Nanobody variants against a Sphingomonas DUF6894 protein

The starting design was a 116-residue nanobody (VHH), modelled against a DUF6894 domain-containing protein from Sphingomonas.

Target sequence: MQRYFFNVRDGASYLDAVGQEFASLADARAAAVRYAADVMRDETAALLSGEDWRVELVNEHGTIVFSIVVFTFAP

Starting nanobody: QLQLVESGGGLVQAGGSMRLSCAASGTISSYSVGWHRQAPGKQRELVAKIFHGYIGYDDSVKGRFTISRDNTKNTVYLQMNSLKVEDTAVYYCAAIRLLRPDEPYWGQGTQVTVSS

Here is the predicted structure of the unmutated complex.
């Protein structure tokens, strides 16, 4: 089991102080995708009026090992 | 504004159990909700958090504490088992938005005292 931290950045930062354990990096990456999806579903109004944002998956050593970056724009 | 009220604290003997509640004045399903504690002379520390199905624990409480949420009651719980004297602290719940976070909403805290 390895611990990964889910940070959210959009100019401001939400830093995950405790993290969550996963059996593999692959499992943690899949969880990060679902995490981003949950944020998008919950924050629809803020996303429509907000800046670009990302979920950063960070390992126990402080290394970003995966990121999901979300851009929105109206042409 | 979201208001949070903790309850359930008190005096308990070491090895005992206690359940804390954090009742919110509104919908909390879209917040990351955490339990923090502050012991005398120490800084406030996050011990457990929940956001949808994503749950994390500080190493000091892992296996002993369980965070859970009842969205129908807008309430988050902390079940504390196998309590130790070092768990003595004021416990606070906090709710924070992950995207464009405002300042966290904090409860007033509830005292937990574990006697040997």
């Amino acid at each position: 089991m390895q611990r990964y931290f889910f940070n959210v950045r959009d100019g401001a930062s939400y830093l995950d102080a405790v993290g969550q354990e996963f059996a593999s990096l692959a499992d943690a990456r899949a969880a990060a995708v679902r995490y981003a999806a949950d944020v998008m579903r919950d924050e629809t109004a803020a996303l429509l009026s907000g800046e670009d944002w990302r979920v950063e998956l960070v390992n126990e050593h402080g290394t970003i090992v995966f990121s999901i970056v979300v851009f929105t724009f109206a042409p | 504004q979201l208001q949070l009220v903790e309850s359930g604290g008190g005096l308990v003997q070491a090895g005992g159990s206690m359940r804390l509640s954090c009742a919110a004045s509104g919908t909390i399903s879209s917040y990351s909700v955490g339990w923090h504690r502050q012991a005398p002379g120490k800084q406030r520390e996050l011990v457990a958090k929940i956001f949808h199905g994503y749950i994390g624990y500080d190493d000091s409480v892992k296996g002993r504490f369980t965070i859970s949420r009842d969205n129908t009651k807008n309430t988050v719980y902390l079940q504390m088992n196998s309590l130790k004297v070092e768990d003595t602290a004021v416990y606070y719940c906090a709710a924070i938005r992950l995207l464009r976070p405002d300042e966290p909403y904090w409860g007033q805290g509830t005292q937990v005292t574990v006697s040997s």

Residues are numbered sequentially along each chain, not by an antibody scheme. The nanobody's CDR2 laid F51, H52 and Y54 against a helical stretch of the target running from A31 to D42. CDR3 reached target E43 and the region from V8 to Y14, while CDR1 touched target Y14 and D42. Binder K49 formed a salt bridge with target D16, and framework residues D59 and K62 paired with target R3 and E21. All structures and effects on binding described here were computed rather than measured, and may be mistaken.

1. The CDR1 mutation S29->R left predicted affinity about the same. Serine had only grazed target D42, and arginine formed a salt bridge with it, but binder H52 stopped packing against that same aspartate. The gain and loss may have offset each other. The starting design remained the parent sequence.

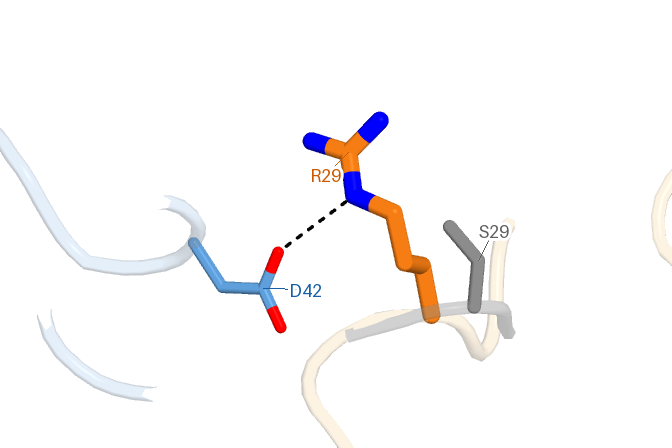
S29->R beside target D42, with the old side chain in gray, the new one in orange and target residues in blue. Dashes in these pictures mark polar contacts in a single prediction; the text follows the consensus of the predictions, so the two can differ.

2. In CDR3, L99->T was predicted to boost binding. Leucine had rested against target D10, V39, E43 and W53. Threonine instead hydrogen-bonded to target E43 and packed against E43 and L47. Binder P101 gained contact with target S13 and Y14, although binder S32 let go of Y14 and binder H52 lost its packing on target D42. A small hydroxyl-bearing side chain probably suited this acidic neighborhood better than leucine. This design became the parent sequence.

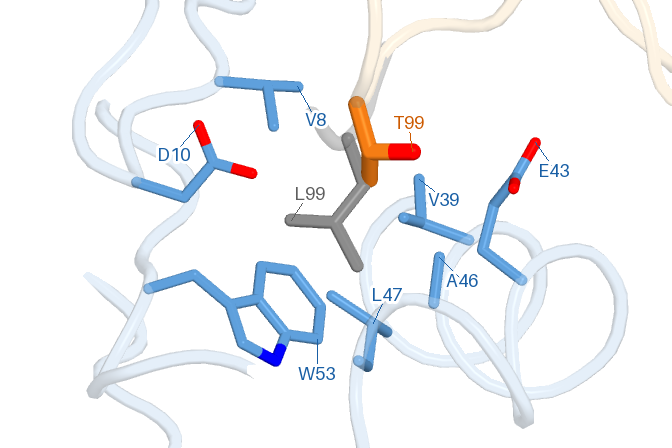
L99->T among target V8, D10, V39, E43, A46, L47 and W53.

3. Combining H52->K and Y57->W in CDR2 sharply decreased predicted affinity. Lysine kept the packing on target D38 and replaced histidine's hydrogen bond to D42 with a salt bridge, but brought its positive charge close to target R41. Tryptophan made a backbone hydrogen bond to target R3, which tyrosine had only brushed. Binder Y54 traded its hydrogen bond to the target A31 backbone for one to D38, and binder I55 lost its backbone bond to target Q20. Repulsion, added bulk or both could have been responsible, and neither mutation was kept.

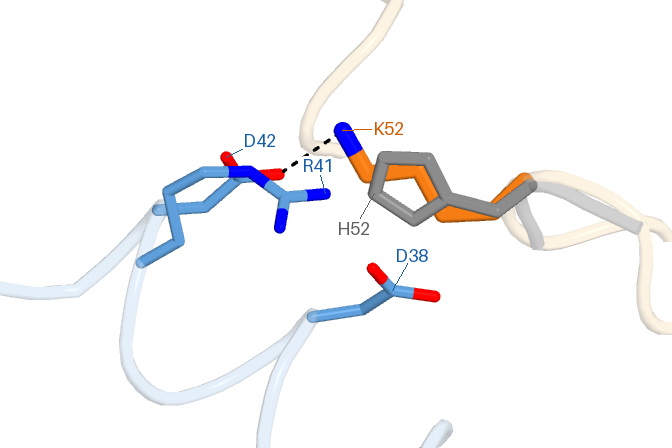
H52->K with target D38, R41 and D42.

4. The calculation disfavored P101->T in CDR3. Proline had lain against target loop residues A12, S13 and Y14, whereas threonine scarcely reached Y14. Binder T99 lost its hydrogen bond to target E43 and its packing on L47. New backbone hydrogen bonds from CDR3 to target Y14 and D10, and a contact with A46, apparently did not compensate. Proline's rigid ring may have both covered the target loop and held CDR3 in shape, and it stayed.

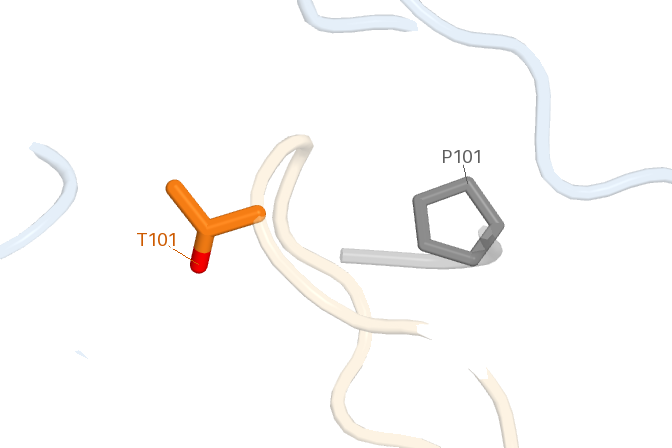
P101->T, with the old binder laid onto the new pose and no target residue near enough to draw.

5. Together, the CDR2 mutations K49->R and Y54->W were predicted to diminish binding greatly. In the parent sequence, K49 had paired with target D16 and leaned on V18, while Y54 sat against target A31, R34 and Y35. The variant could not be placed reliably on the target, so its contacts were unknown. Either larger side chain might have crowded its site, and both were dropped.

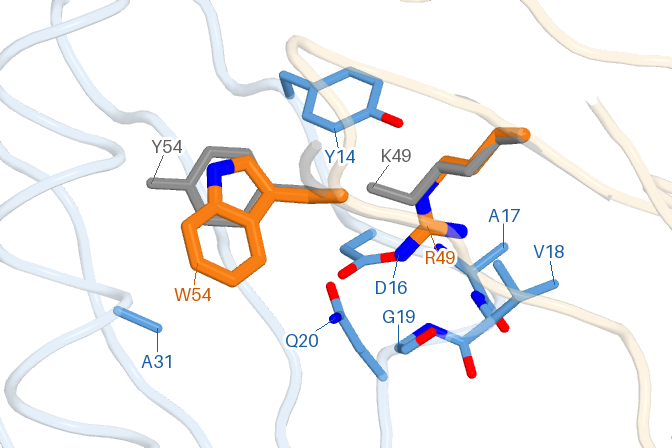
Y54->W and K49->R laid onto the earlier design's pose, with target Y14, D16, V18, Q20 and A31 among the residues drawn.

6. Predicted affinity fell steeply with G56->Y. This CDR2 glycine had made only glancing contact with target V18 and G19, and with tyrosine there the calculation found no dependable arrangement of the complex. Sparse contact need not mean spare room: the absence of a side chain may have let CDR2 approach the target loop. The parent sequence was unchanged.

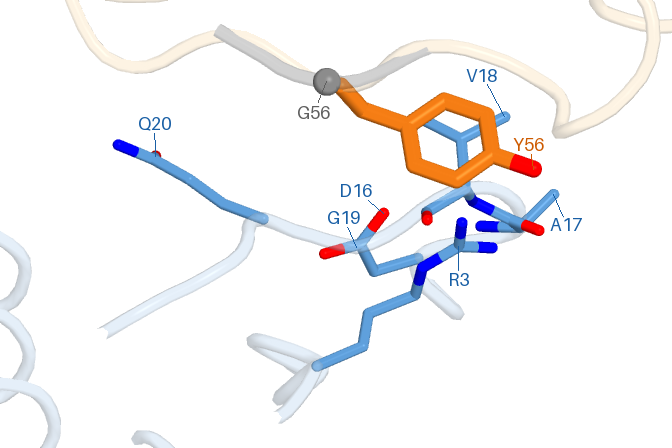
G56->Y laid onto the earlier design's pose, near target R3 and residues D16 through Q20.

7. The design carrying G53->D and G56->N was strongly disfavored by the calculation. These CDR2 glycines had skimmed the target, G53 at Q20 and G56 at V18 and G19, and the double mutant had no trustworthy pose. The previous design made position 56 the likelier cause, but the aspartate's effect could not be separated. Neither mutation was carried forward.

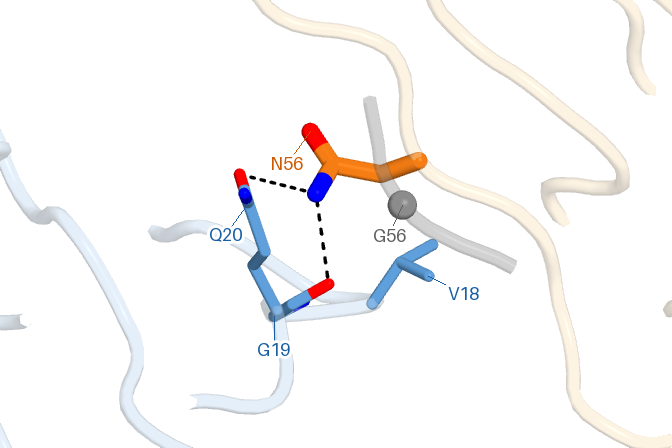
G56->N next to target V18, G19 and Q20.

8. Removing a CDR2 hydroxyl through Y57->F decreased predicted affinity. Both rings made only marginal contact with target R3, V18 and G19, so the contacts did not explain the difference. Tyrosine was retained.

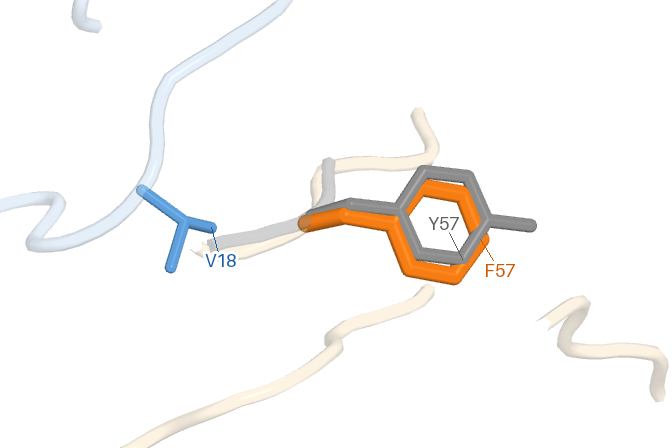
Y57->F beside target V18.

9. The calculation favored G53->E with Y54->F in CDR2. Where glycine had hardly touched the target, glutamate formed a salt bridge with target R34, despite lying near the like charge of D38. Phenylalanine kept the packing on target A31, R34 and Y35 without tyrosine's hydrogen bonds. Binder I55 lost its backbone bond to target Q20, and binder T99 its contact with target L47. The new charge pair was a plausible source of the gain, though this design alone could not apportion the credit. Both mutations entered the parent sequence.

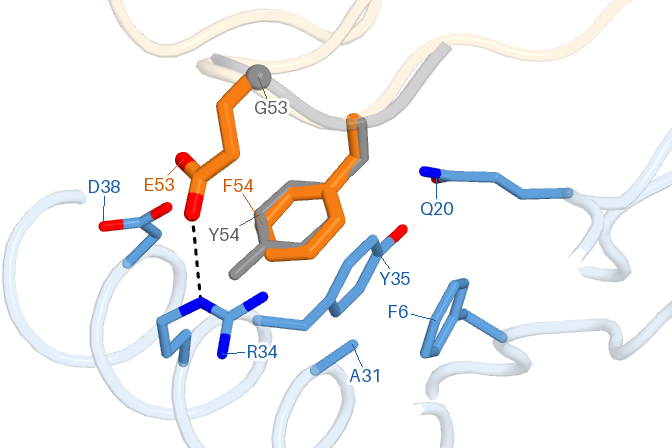
Y54->F and G53->E with target F6, Q20, A31, R34, Y35 and D38.

10. With S30->G in CDR1 and F51->Y in CDR2, predicted affinity increased. Glycine gave up most of serine's contact with target D42. Tyrosine preserved the ring's packing on target Y35, D38 and V39, extended it to D42, and added hydrogen bonds to D42 and the backbone of D38 and V39. Binder I55 regained its bond to target Q20, while binder E53 and K62 packed against target R34 and E21, respectively. The hydroxyl appeared well placed on the helix, although either mutation could have contributed. This design became the parent sequence.

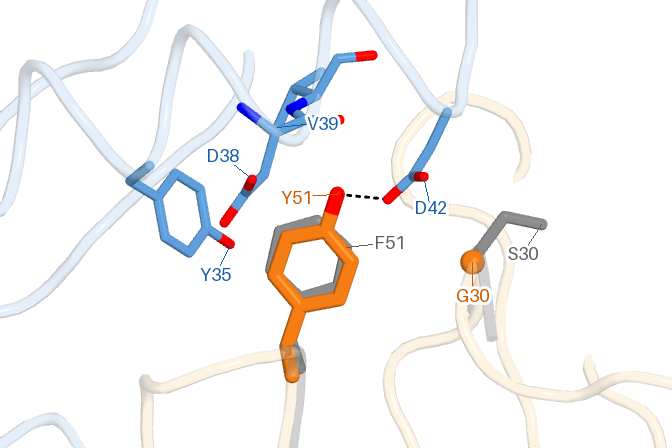
F51->Y and S30->G with target Y35, D38, V39 and D42.

11. Pairing Y51->V with Y57->F was predicted to diminish binding severely. Valine reached only target Y35 and made none of tyrosine's hydrogen bonds, while position 57 stayed peripheral. Binder R97 lost its hydrogen bond to the target D42 backbone and its packing on E43, and binder E53 stopped packing on target R34, though binder S32 and I96 gained contact with target Y14. Because Y57->F alone had cost less in design 8, the short valine probably added to the damage. Both mutations were discarded.

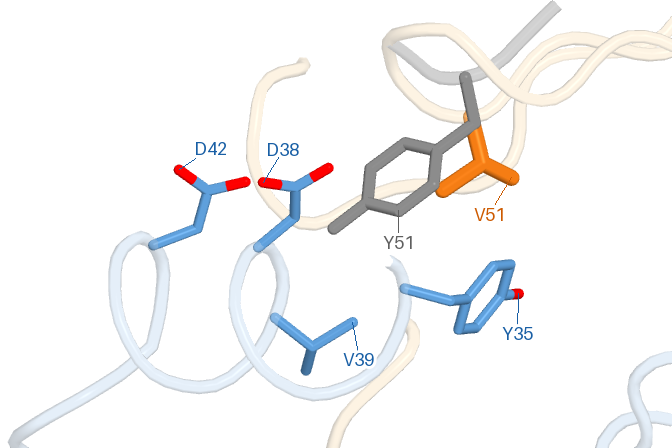
Y51->V facing target Y35, D38, V39 and D42.

12. G56->I was heavily disfavored by the calculation. Isoleucine packed against target V18 and Q20, making more contact than glycine had, but binder L46 and K49 both lost V18, and K49's salt bridge to target D16 broke. The added side chain seemed to displace more valuable interactions, consistent with the tyrosine and asparagine variants at this position. Glycine stayed.

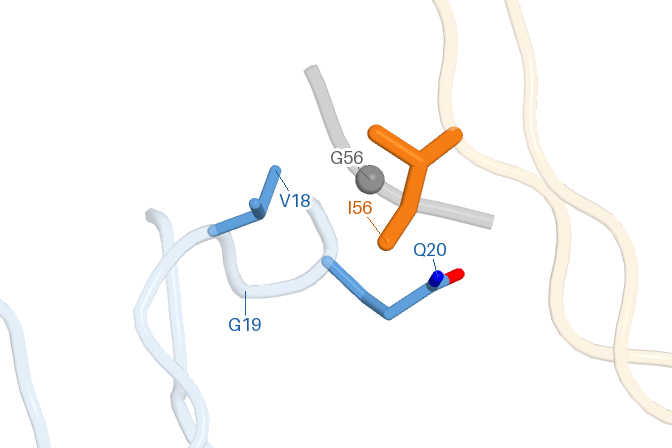
G56->I with target V18, G19 and Q20.

13. The single reversion Y51->F decreased predicted affinity. The ring still lay on target Y35, D38 and V39, but its hydrogen bonds and its contact with D42 disappeared. Binder R97 also lost its bond to the target D42 backbone, and binder K62 its packing on target E21. With G30 unchanged, this comparison isolated the hydroxyl and supported a role for it in design 10. The parent sequence kept Y51.

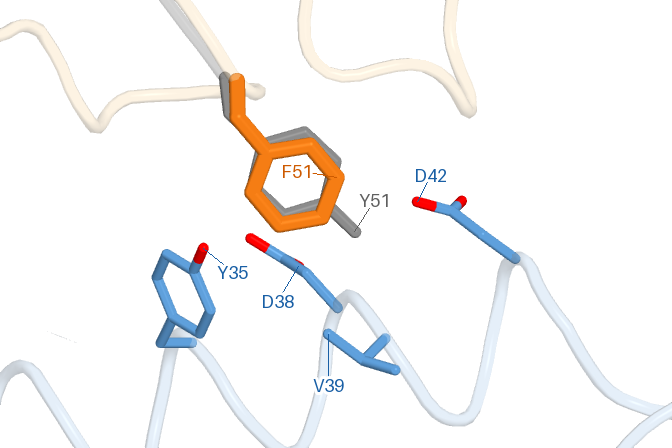
Y51->F against target Y35, D38, V39 and D42.

14. When Y51->F was joined by R97->N in CDR3, predicted affinity decreased by a large margin. Phenylalanine again lacked the hydrogen bonds to the helix. Asparagine packed on target E43 and hydrogen-bonded to it, but could not reproduce arginine's salt bridge, and binder L98 lost contact with target V8. The drop exceeded that for Y51->F alone, suggesting that a long, positive side chain mattered at position 97. Neither mutation was kept.

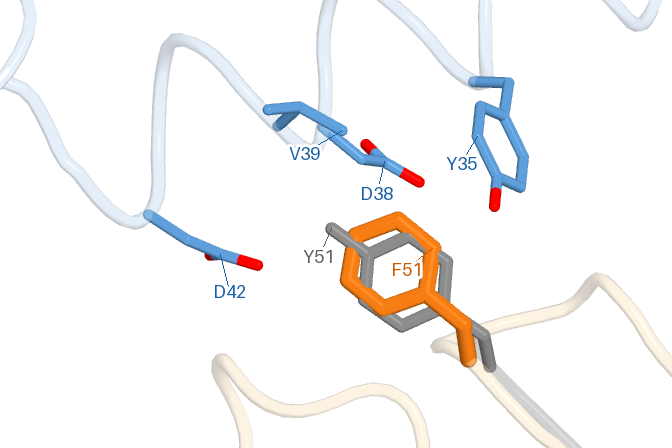
Y51->F in the double mutant, with target Y35, D38, V39 and D42.

15. S29->R together with E53->Y was predicted to diminish binding. Neither new side chain held a stable contact with the target, so arginine did not repeat its earlier salt bridge to target D42, and glutamate's packing and charge pairing with target R34 went unreplaced. Since S29->R had been about neutral in design 1, losing the glutamate was the likelier cause. The parent sequence stood.

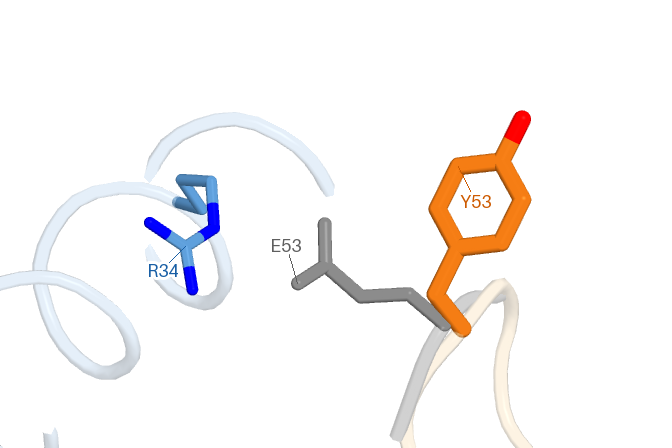
E53->Y near target R34.

16. On its own, E53->G was disfavored by the calculation. Glycine made no lasting contact where glutamate had packed and paired with target R34. Binder I55 lost its bond to target Q20 and binder K62 its packing on target E21, while binder L98 gained a backbone bond to target E43. This reversion isolated the glutamate's contribution, most plausibly its salt bridge, and E53 was retained.

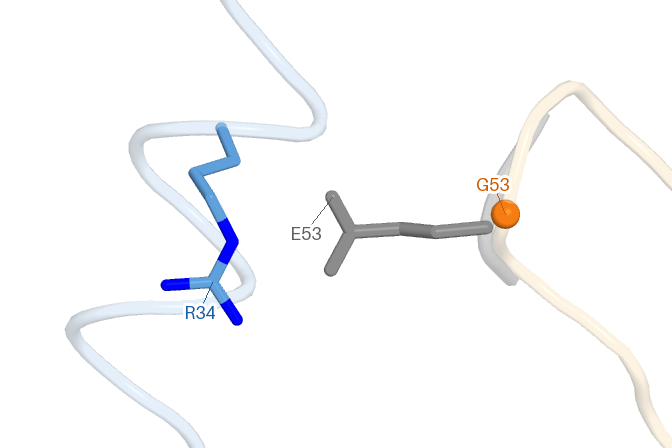
E53->G near target R34.

The best design overall was design 10, with this sequence: QLQLVESGGGLVQAGGSMRLSCAASGTISGYSVGWHRQAPGKQRELVAKIYHEFIGYDDSVKGRFTISRDNTKNTVYLQMNSLKVEDTAVYYCAAIRLTRPDEPYWGQGTQVTVSS

It carried S30->G, F51->Y, G53->E, Y54->F and L99->T. Its predicted affinity was far higher than that of the starting design, and its interface was modelled with confidence.

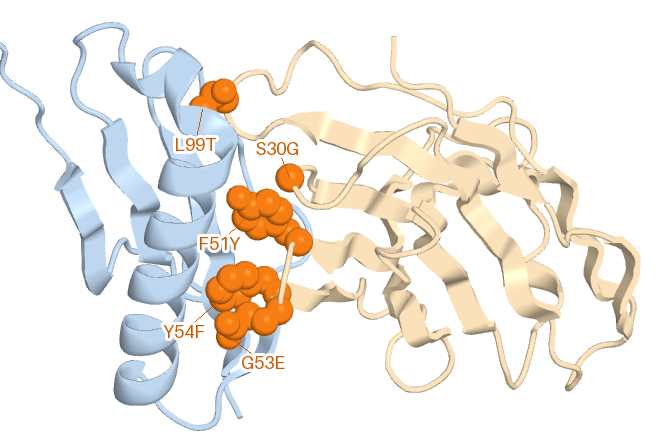
The whole final complex, with the target in pale blue, the binder in pale orange and the side chains that differ from the start as orange spheres.

Against this target, the predictions favored a binder that met the helical face with aromatic rings and matched charges. The best-supported choices were tyrosine at binder position 51, packing and hydrogen-bonding around target D38 to D42, and glutamate at 53, opposite target R34. Phenylalanine at 54 covered target F6, A31, R34 and Y35, though neither it nor G30 was tested alone. In CDR3, the predictions preferred arginine at 97 and a small polar threonine at 99, both engaging target E43, and proline at 101 against the target loop from A12 to Y14. Binder L46, K49, H52, D59, K62 and L98 supplied further contacts but were never varied individually.

The predictions argued against adding a side chain at binder position 56, removing the hydroxyl from Y51 or Y57, or giving up the charges at 53 and 97. They also strongly disfavored K49->R with Y54->W, and H52->K with Y57->W, as pairs. An extra contact was not enough to raise predicted affinity when it came at the expense of those that K49 and L46 made with target D16 and V18.